# A nanobody interface on an ArsR/SmtB family transcription factor

An arginine on a β-strand lies in the middle of the site, where two loops of the starting nanobody reach it. Around it are helices, a neighbouring strand and a short connecting loop, all belonging to the target, an ArsR/SmtB family transcription factor from Alphaproteobacteria.

Target sequence: MQSGATGPAILDALGDPIRRLIYQRLSRRPSNVTNLAKGVPVSRSAVSHHLRVLRDALLVDVEVEGRHRVYSLRREGLEPLQGWIAEIGAARAAASGGRT

Starting nanobody: QVQLVESGGGPVEAGGSLRLSCAASGRFSSDYFLAWFRQAPGKEREFLSVLNWGSGRASIADSVKGRFTMSRDPAKITVYLQMNGLKPEDTAVYYCAATWLSDNDDLSDENAYDDWGQGTQVTVSS

Folding the sequences together gives this model.
Amino acid sequence: MQSGATGPAILDALGDPIRRLIYQRLSRRPSNVTNLAKGVPVSRSAVSHHLRVLRDALLVDVEVEGRHRVYSLRREGLEPLQGWIAEIGAARAAASGGRT
Amino acid sequence: QVQLVESGGGPVEAGGSLRLSCAASGRFSSDYFLAWFRQAPGKEREFLSVLNWGSGRASIADSVKGRFTMSRDPAKITVYLQMNGLKPEDTAVYYCAATWLSDNDDLSDENAYDDWGQGTQVTVSS
């Protein structure tokens, strides 16, 4: 099991509108800082910072292709958030009496 | 900030082999890329290879493909450059460099790298 991101940490990482836009663009295809910066109203430096936040949350991967750095979505990156949301739902059901 | 220390350079006969080591320390994470460059006297610094620390995948410059390979040892926090079939033209100072999630997408560009080792001399006699 890969240590790292929790559901709340993922939620925090996706709490920024620019970071959500970057994440959505990566959901369509892998990309680099140069191409990502063309589509957002922030500097290349800011894009790199946002990618770091997404990487720290284990939402994106970075790799070398040829001699270039390329970012992509981590395939199972959202699973801890999905699990955390499901746990909240189960806790609510138990708290409301648990009767079936 | 990563500290890099190269070792393993020295004299070698043509056709011989050397393995260079670059030990990393300091603030280091799986997001780092580590590269080997070299600089022959009077020449510009030349990109040789880059490795994604997190994945262990490496890319080798065409000029040395088939002769040089790059690898890592996670337990020693070290990257290696294995150099086979050495030629007098391989005589140079070899540098290890590291970069983190920067805005420069070109990993063959020496300006993409933030941290550099001191270099180790490789001298190939004919």

All structures here are computed, and the effect of each substitution is inferred from those models rather than measured. Residues are numbered sequentially along each chain, without an antibody numbering scheme.

The central arginine is the target's R69. The binder's CDR1 touches it, the helical R55 and the strand from V62 to V64. CDR2 meets that same strand and the loop after it, while CDR3 stretches from the helix bearing R44, S48 and R52 across to T34 and R67. Each mutant is made from the best design so far and compared with it.

## CDR2 along the target's strand and loop

The first substitution is S59Y, at a CDR2 serine that hydrogen-bonds to the backbone of the target's G66. Predicted binding goes up relative to the starting design. The tyrosine gives up the hydrogen bond and lies against G66 and R67. Glycine leaves the backbone exposed to a flat ring, and the broader contact probably outweighs the lost bond. S59Y is carried forward.

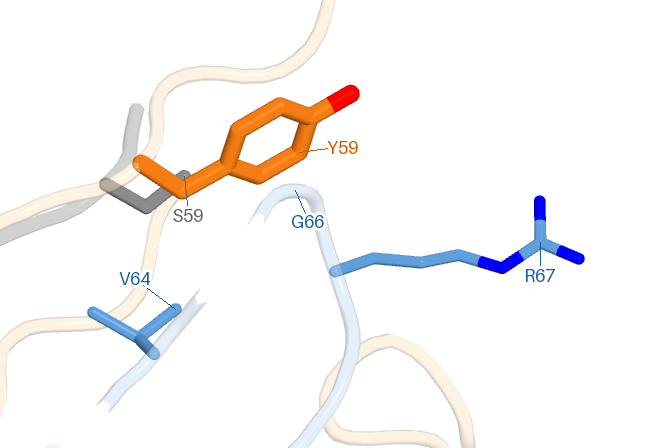
Close-up of S59Y with the target's V64, G66 and R67; in all close-ups the old side chain is gray, the new one orange and the target's residues blue. Here and below, any dashes link polar atoms that lie close in one sampled model; the text follows the consensus of the predictions, so the two can differ.

Nearby, R57Y replaces a binder arginine that rests against the target's E63. This substitution is expected to weaken binding. The tyrosine touches both E63 and V64, and small contacts appear elsewhere, but the added surface brings no benefit. A rigid, largely nonpolar ring may be a poor neighbour for the glutamate. The arginine stays.

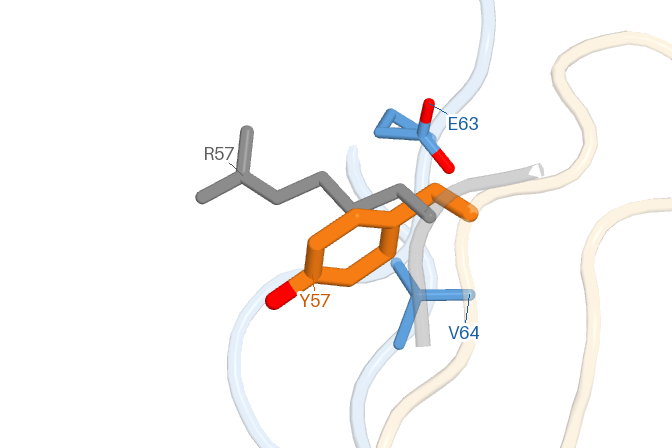
Close-up of R57Y with the target's E63 and V64.

The binder's S55 hydrogen-bonds to the same glutamate, and S55D turns it into aspartate. The mutant is predicted to bind far less well than the best design so far. Its placement on the target is too uncertain for contacts to be read. The likely cause is that a hydrogen-bond donor has become a negative charge facing another negative charge.

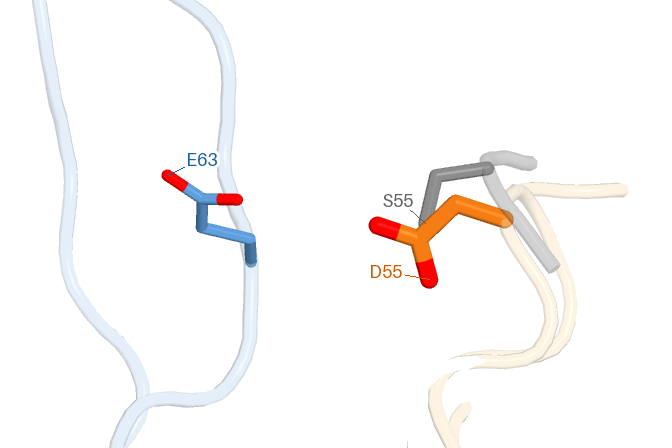
Close-up of S55D with the target's E63.

## CDR3 at the start of a helix

The next substitution is D105N. The CDR3 aspartate touches the target's N32 and V33, and hydrogen-bonds to the backbone of V33 and T34 and to the T34 side chain. It also forms a salt bridge with R44 and pairs backbone to backbone with R69. With asparagine, the modelled grip loosens sharply. The contacts with N32, the T34 side chain and R69 survive, but the salt bridge and the bonds to the V33 and T34 backbone disappear. These two residues begin a helix, where free backbone NH groups suit a carboxylate, and a neutral amide probably cannot serve them as well.

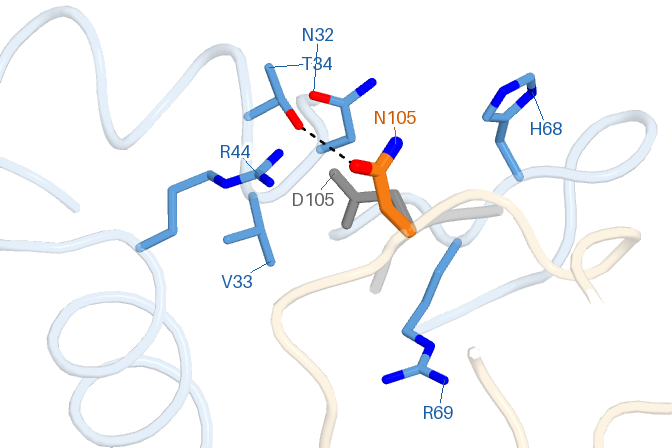
Close-up of D105N with the target's N32, V33, T34, R44 and R69.

D105E keeps the charge at this helix end and lengthens the side chain by one carbon. Predicted binding falls far below that of the best design so far, and the model finds no reliable arrangement of the complex. Charge alone therefore seems insufficient; the carboxylate probably has to sit at the distance that aspartate provides.

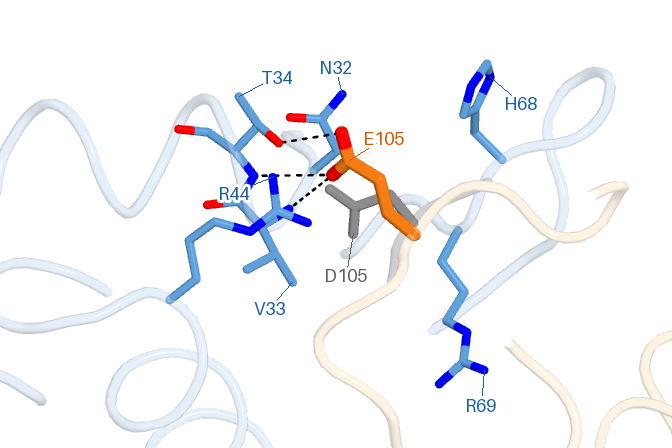
Close-up of D105E with the target's N32, V33, T34, R44 and R69.

## CDR2 and CDR1 at the edges of the site

R57N places a small amide where the binder's arginine leans on the target's E63. It is expected to leave binding about as it is. The asparagine both touches E63 and hydrogen-bonds to it, and the binder's D103 picks up a contact with the target's S45. Taken with R57Y, this suggests that position 57 needs no positive charge and accepts a compact polar group more readily than a ring. With no clear gain, R57 is retained.

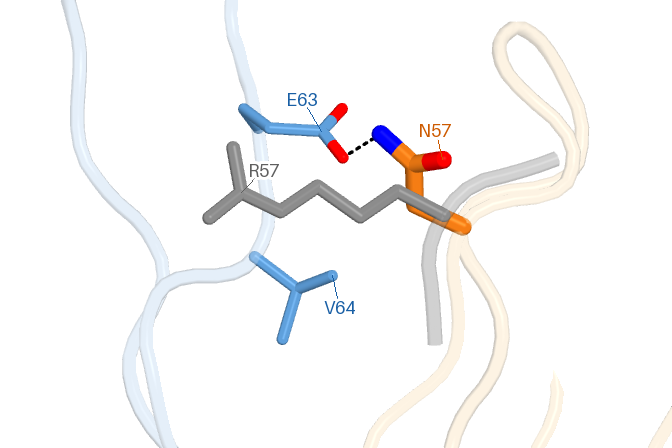
Close-up of R57N with the target's E63 and V64.

In CDR1, S30G removes a side chain that only grazes the target's R55. The mutant is predicted to match the best design so far. Glycine makes no persistent contact with the target, and the serine presumably had little to contribute. This substitution is not adopted either.

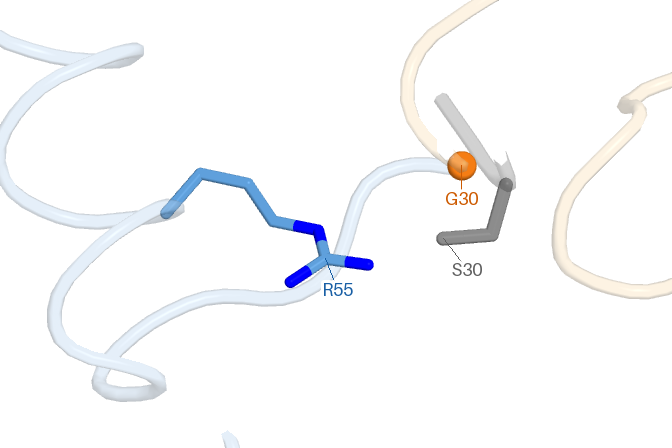
Close-up of S30G with the target's R55.

## CDR3 across the helices and the central arginine

D105L exchanges the binder's aspartate, with its hydrogen bonds to the target's V33 and T34, for a nonpolar side chain of similar size. The predicted hold on the target becomes much weaker, and no dependable binding geometry emerges. Leucine would cover the polar groups at the helix end without bonding to any of them, which plausibly accounts for the loss.

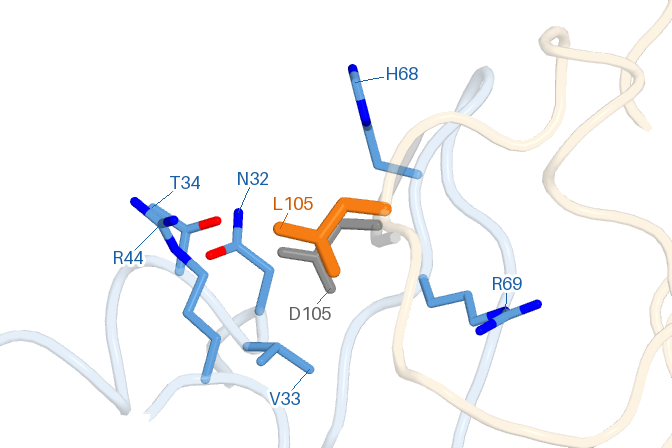
Close-up of D105L with the target's N32, V33, T34, R44 and R69.

W100D alters a CDR3 tryptophan that lies against the target's R52 and hydrogen-bonds through its backbone to R69. Computed binding rises above that of the best design so far. The aspartate keeps the backbone bond and forms a salt bridge with R52. On this arginine-rich surface, a complementary charge appears to be worth more than a large aromatic contact. W100D joins S59Y in all subsequent mutants.

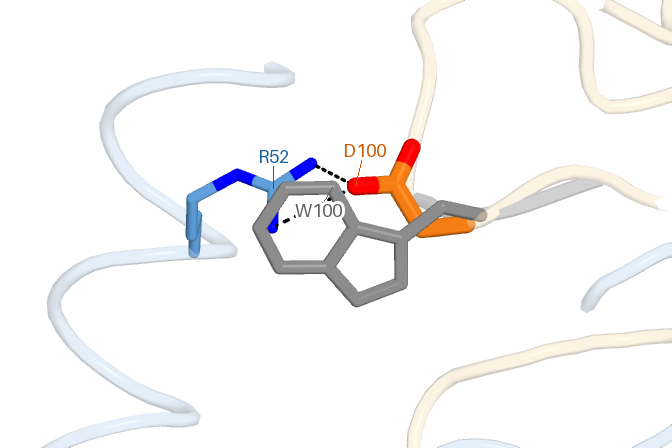
Close-up of W100D with the target's R52.

The adjacent binder residue, L101, nestles among the target's R52, R55, V62 and Y71, with a backbone hydrogen bond to R52. The substitution L101Y is expected to reduce binding. The tyrosine touches only H49 and R52, and the backbone bonds from position 101 to R52 and from the binder's D100 to R69 are lost. The ring seems too large for the hollow that leucine fills, so that it settles elsewhere and disturbs the loop.

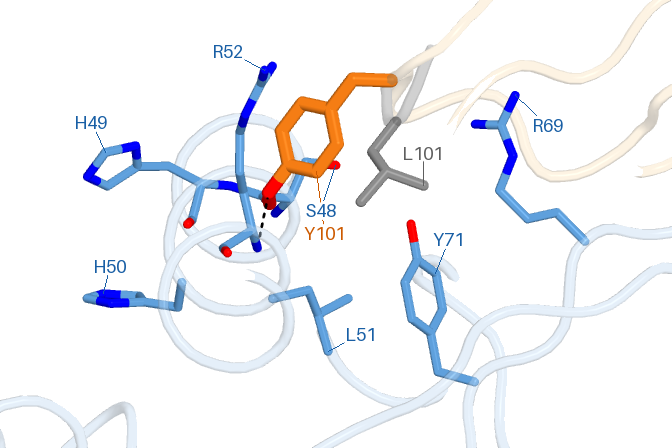
Close-up of L101Y with the target's H49, R52, R69 and Y71 among the residues drawn.

D105N is now made in the design carrying W100D. Here the aspartate still bonds to the target's V33, T34 and R69 and touches N32, but has no salt bridge with R44. The mutant is predicted to fall far short of the best design so far. Of the aspartate's contacts, asparagine keeps only N32 and the backbone pairing with R69, and the binder's L101, D103 and L107 each lose a contact too. Since there is no R44 bridge to lose this time, the bonds at the helix end are the likelier reason that aspartate matters.

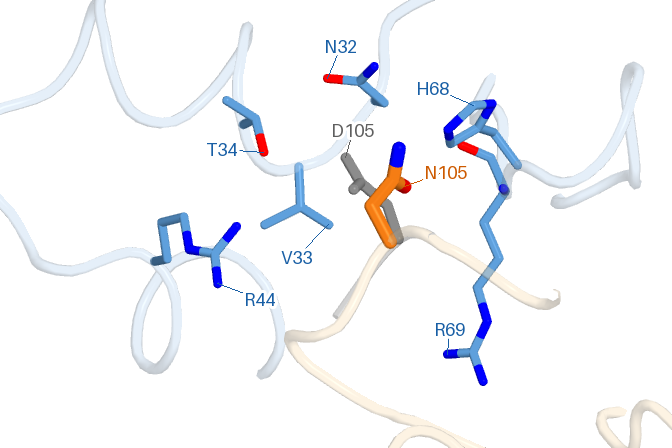
Close-up of D105N in the W100D background, with the target's N32, V33, T34, R44 and R69.

L107N changes a CDR3 leucine that sits against the target's V64, H68 and R69 and pairs its backbone with R67. The binder's modelled grip is greatly loosened. Asparagine keeps the pairing, touches R67 and hydrogen-bonds to R69, but no longer covers V64 or H68. Further away, the binder's D31 loses its salt bridge with R55, and D100 and L101 lose their backbone bonds. The leucine's nonpolar contact probably seats the whole loop in a way that a new hydrogen bond cannot.

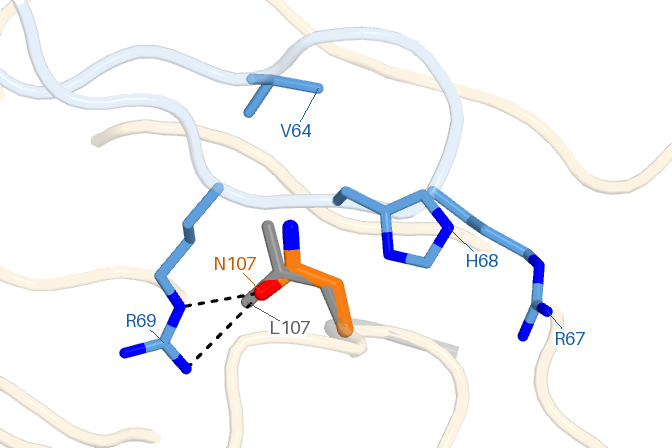
Close-up of L107N with the target's V64, R67, H68 and R69.

D105Q puts a longer, neutral amide in place of the aspartate bonded to the target's V33 and T34. Predicted binding drops steeply, and the binder has no well-defined position on the target. Glutamine combines the extra length of glutamate with the missing charge of asparagine, so the result fits a site that needs both short reach and a carboxylate.

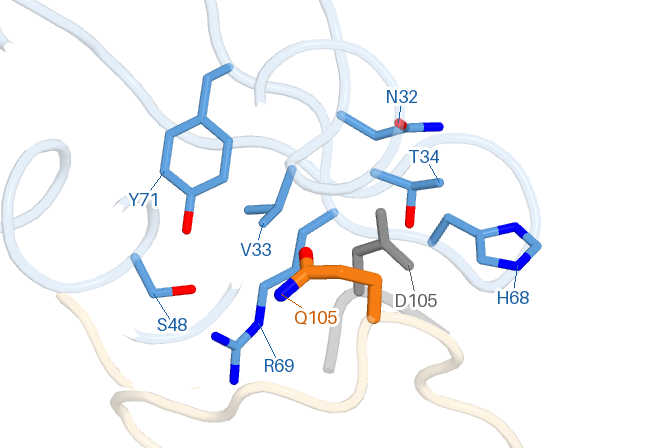
Close-up of D105Q with the target's N32, V33, T34 and R69 among the residues drawn.

The binder's S102 meets the target only through a backbone hydrogen bond to S48. S102F, which adds a ring here, is expected to weaken binding. The phenylalanine keeps that bond and spreads over S48, L51, R52, R55 and Y71. However, the binder's L101 loses its contact with R52, and D100 and L101 swap backbone partners, D100 now bonding to R52 and L101 to R69. The ring appears to intrude on the leucine's hollow and shift the loop, at a cost that the extra contact does not repay.

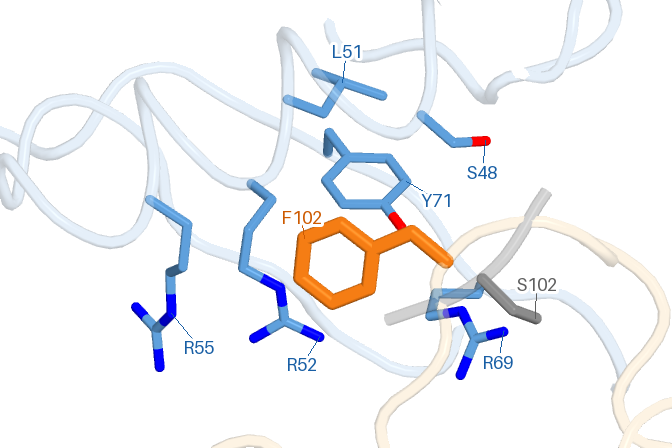
Close-up of S102F with the target's S48, L51, R52, R55, R69 and Y71.

## The target's loop and the adjoining valine

S108W enlarges a CDR3 serine that touches the target's R67. The mutant is predicted to underperform the best design so far. Tryptophan reaches no further partner, while the binder's D106 loses its salt bridge with R67 and hydrogen-bonds to H68 instead. The bulky ring may be displacing a useful charge pair.

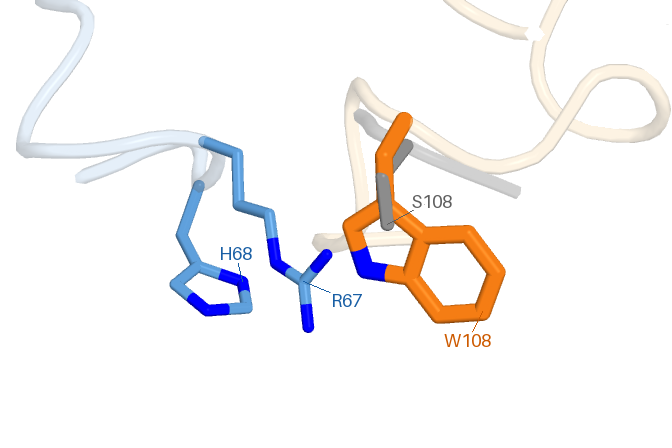
Close-up of S108W with the target's R67 and H68.

In CDR2, V50A trims a valine that makes only glancing contact with the target's V64. The predicted grip slackens. Alanine has no lasting contact with the target, and the binder's L107 gains one with R67. Such small differences do not readily explain the result, although the valine may support neighbouring binder side chains.

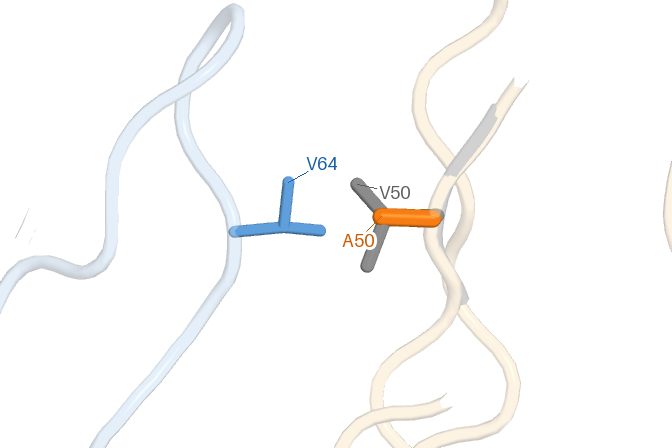
Close-up of V50A with the target's V64.

D106Y replaces the CDR3 aspartate that forms the salt bridge with the target's R67. Computed binding goes down against the best design so far. The tyrosine lies against H68 and leaves R67 without its acidic partner. As with S108W, losing this bridge accompanies a poorer prediction, which suggests that the pair is worth keeping.

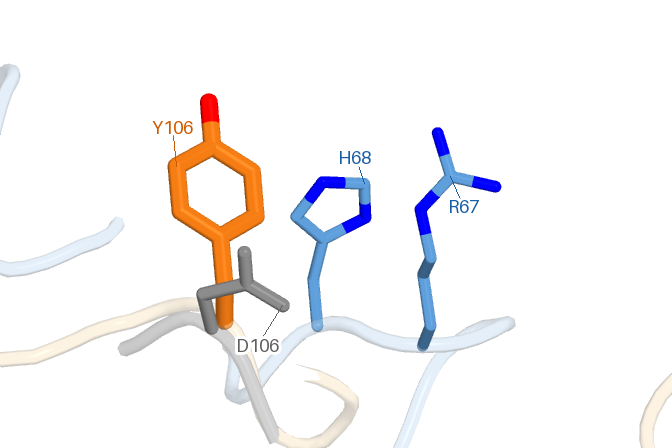
Close-up of D106Y with the target's R67 and H68.

## CDR3 along the arginine-bearing helix

N104L substitutes a binder asparagine that just brushes the target's R44 and R69. It is expected to weaken binding severely. The leucine itself has only a faint contact with R44, yet the binder's D100 and L101 lose their backbone bonds to R69 and R52, and L101 no longer touches R55. Asparagine often stabilises turns, so its role here may be to hold CDR3 in shape.

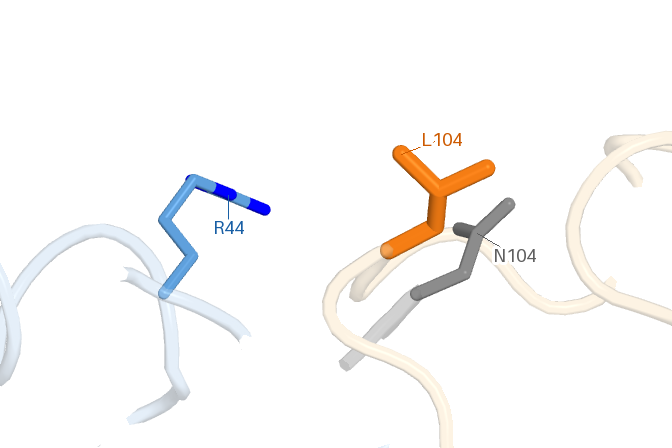
Close-up of N104L with the target's R44.

S102Y places a tyrosine at the serine whose backbone bonds to the target's S48. This mutant is predicted to bind less well than the best design so far. The ring covers S48, L51, R52 and Y71, but the bond to S48 is gone, L101 again loses R52, and D100 and L101 swap backbone partners as in S102F. That both aromatic residues cause the same rearrangement points to bulk as the problem.

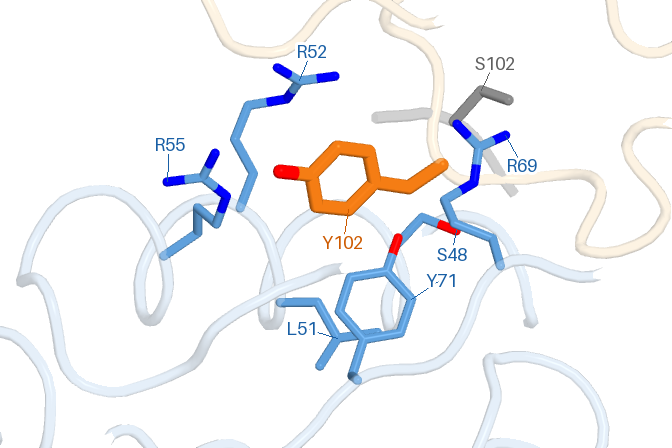
Close-up of S102Y with the target's S48, L51, R52, R55, R69 and Y71.

## What the target asks of a binder

The best design overall carries S59Y and W100D. It is predicted to bind far better than the starting nanobody, although confidence in its modelled interface is only moderate.

Final nanobody: QVQLVESGGGPVEAGGSLRLSCAASGRFSSDYFLAWFRQAPGKEREFLSVLNWGSGRAYIADSVKGRFTMSRDPAKITVYLQMNGLKPEDTAVYYCAATDLSDNDDLSDENAYDDWGQGTQVTVSS

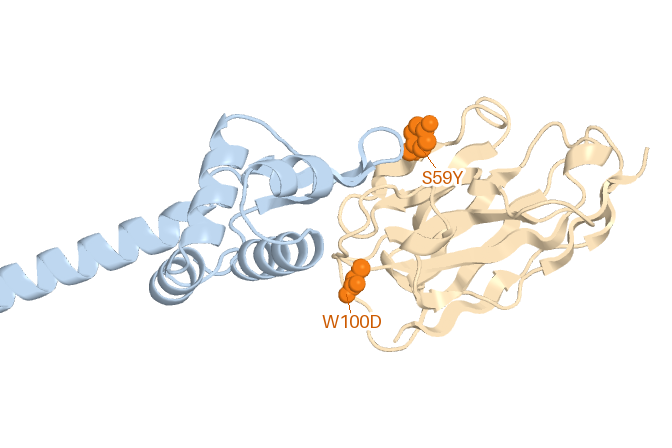
The whole final complex, with the target in pale blue, the binder in pale orange and the side chains that differ from the start as orange spheres.

The predictions favor an acidic CDR3 whose shape is preserved. Its most demanding position is D105, where a short carboxylate meets the target's V33 and T34 and none of the longer, neutral or nonpolar replacements comes close. The binder's D100 and D106 pair with the target's R52 and R67. Leucine is preferred at 101, in the hollow formed by R52, R55, V62 and Y71, and at 107, against V64, H68 and R69. Between them, the models favor a small residue at 102 and asparagine at 104.

In CDR2, they favor tyrosine at 59 over the target's G66 and R67, valine at 50, and polar partners for E63, namely serine at 55 and arginine or asparagine at 57. The binder's D31, F33, N52 and D103 also contact the target but are never varied, so their preferences remain unknown. Position 30 tolerates glycine.

The changes to avoid, on these predictions, are a negative charge facing E63, a polar residue at 107, a leucine at 104, and aromatic rings at 57, 101, 102, 106 or 108. Added contact is no reliable guide on this target, particularly when it costs CDR3 its backbone bonds or a salt bridge.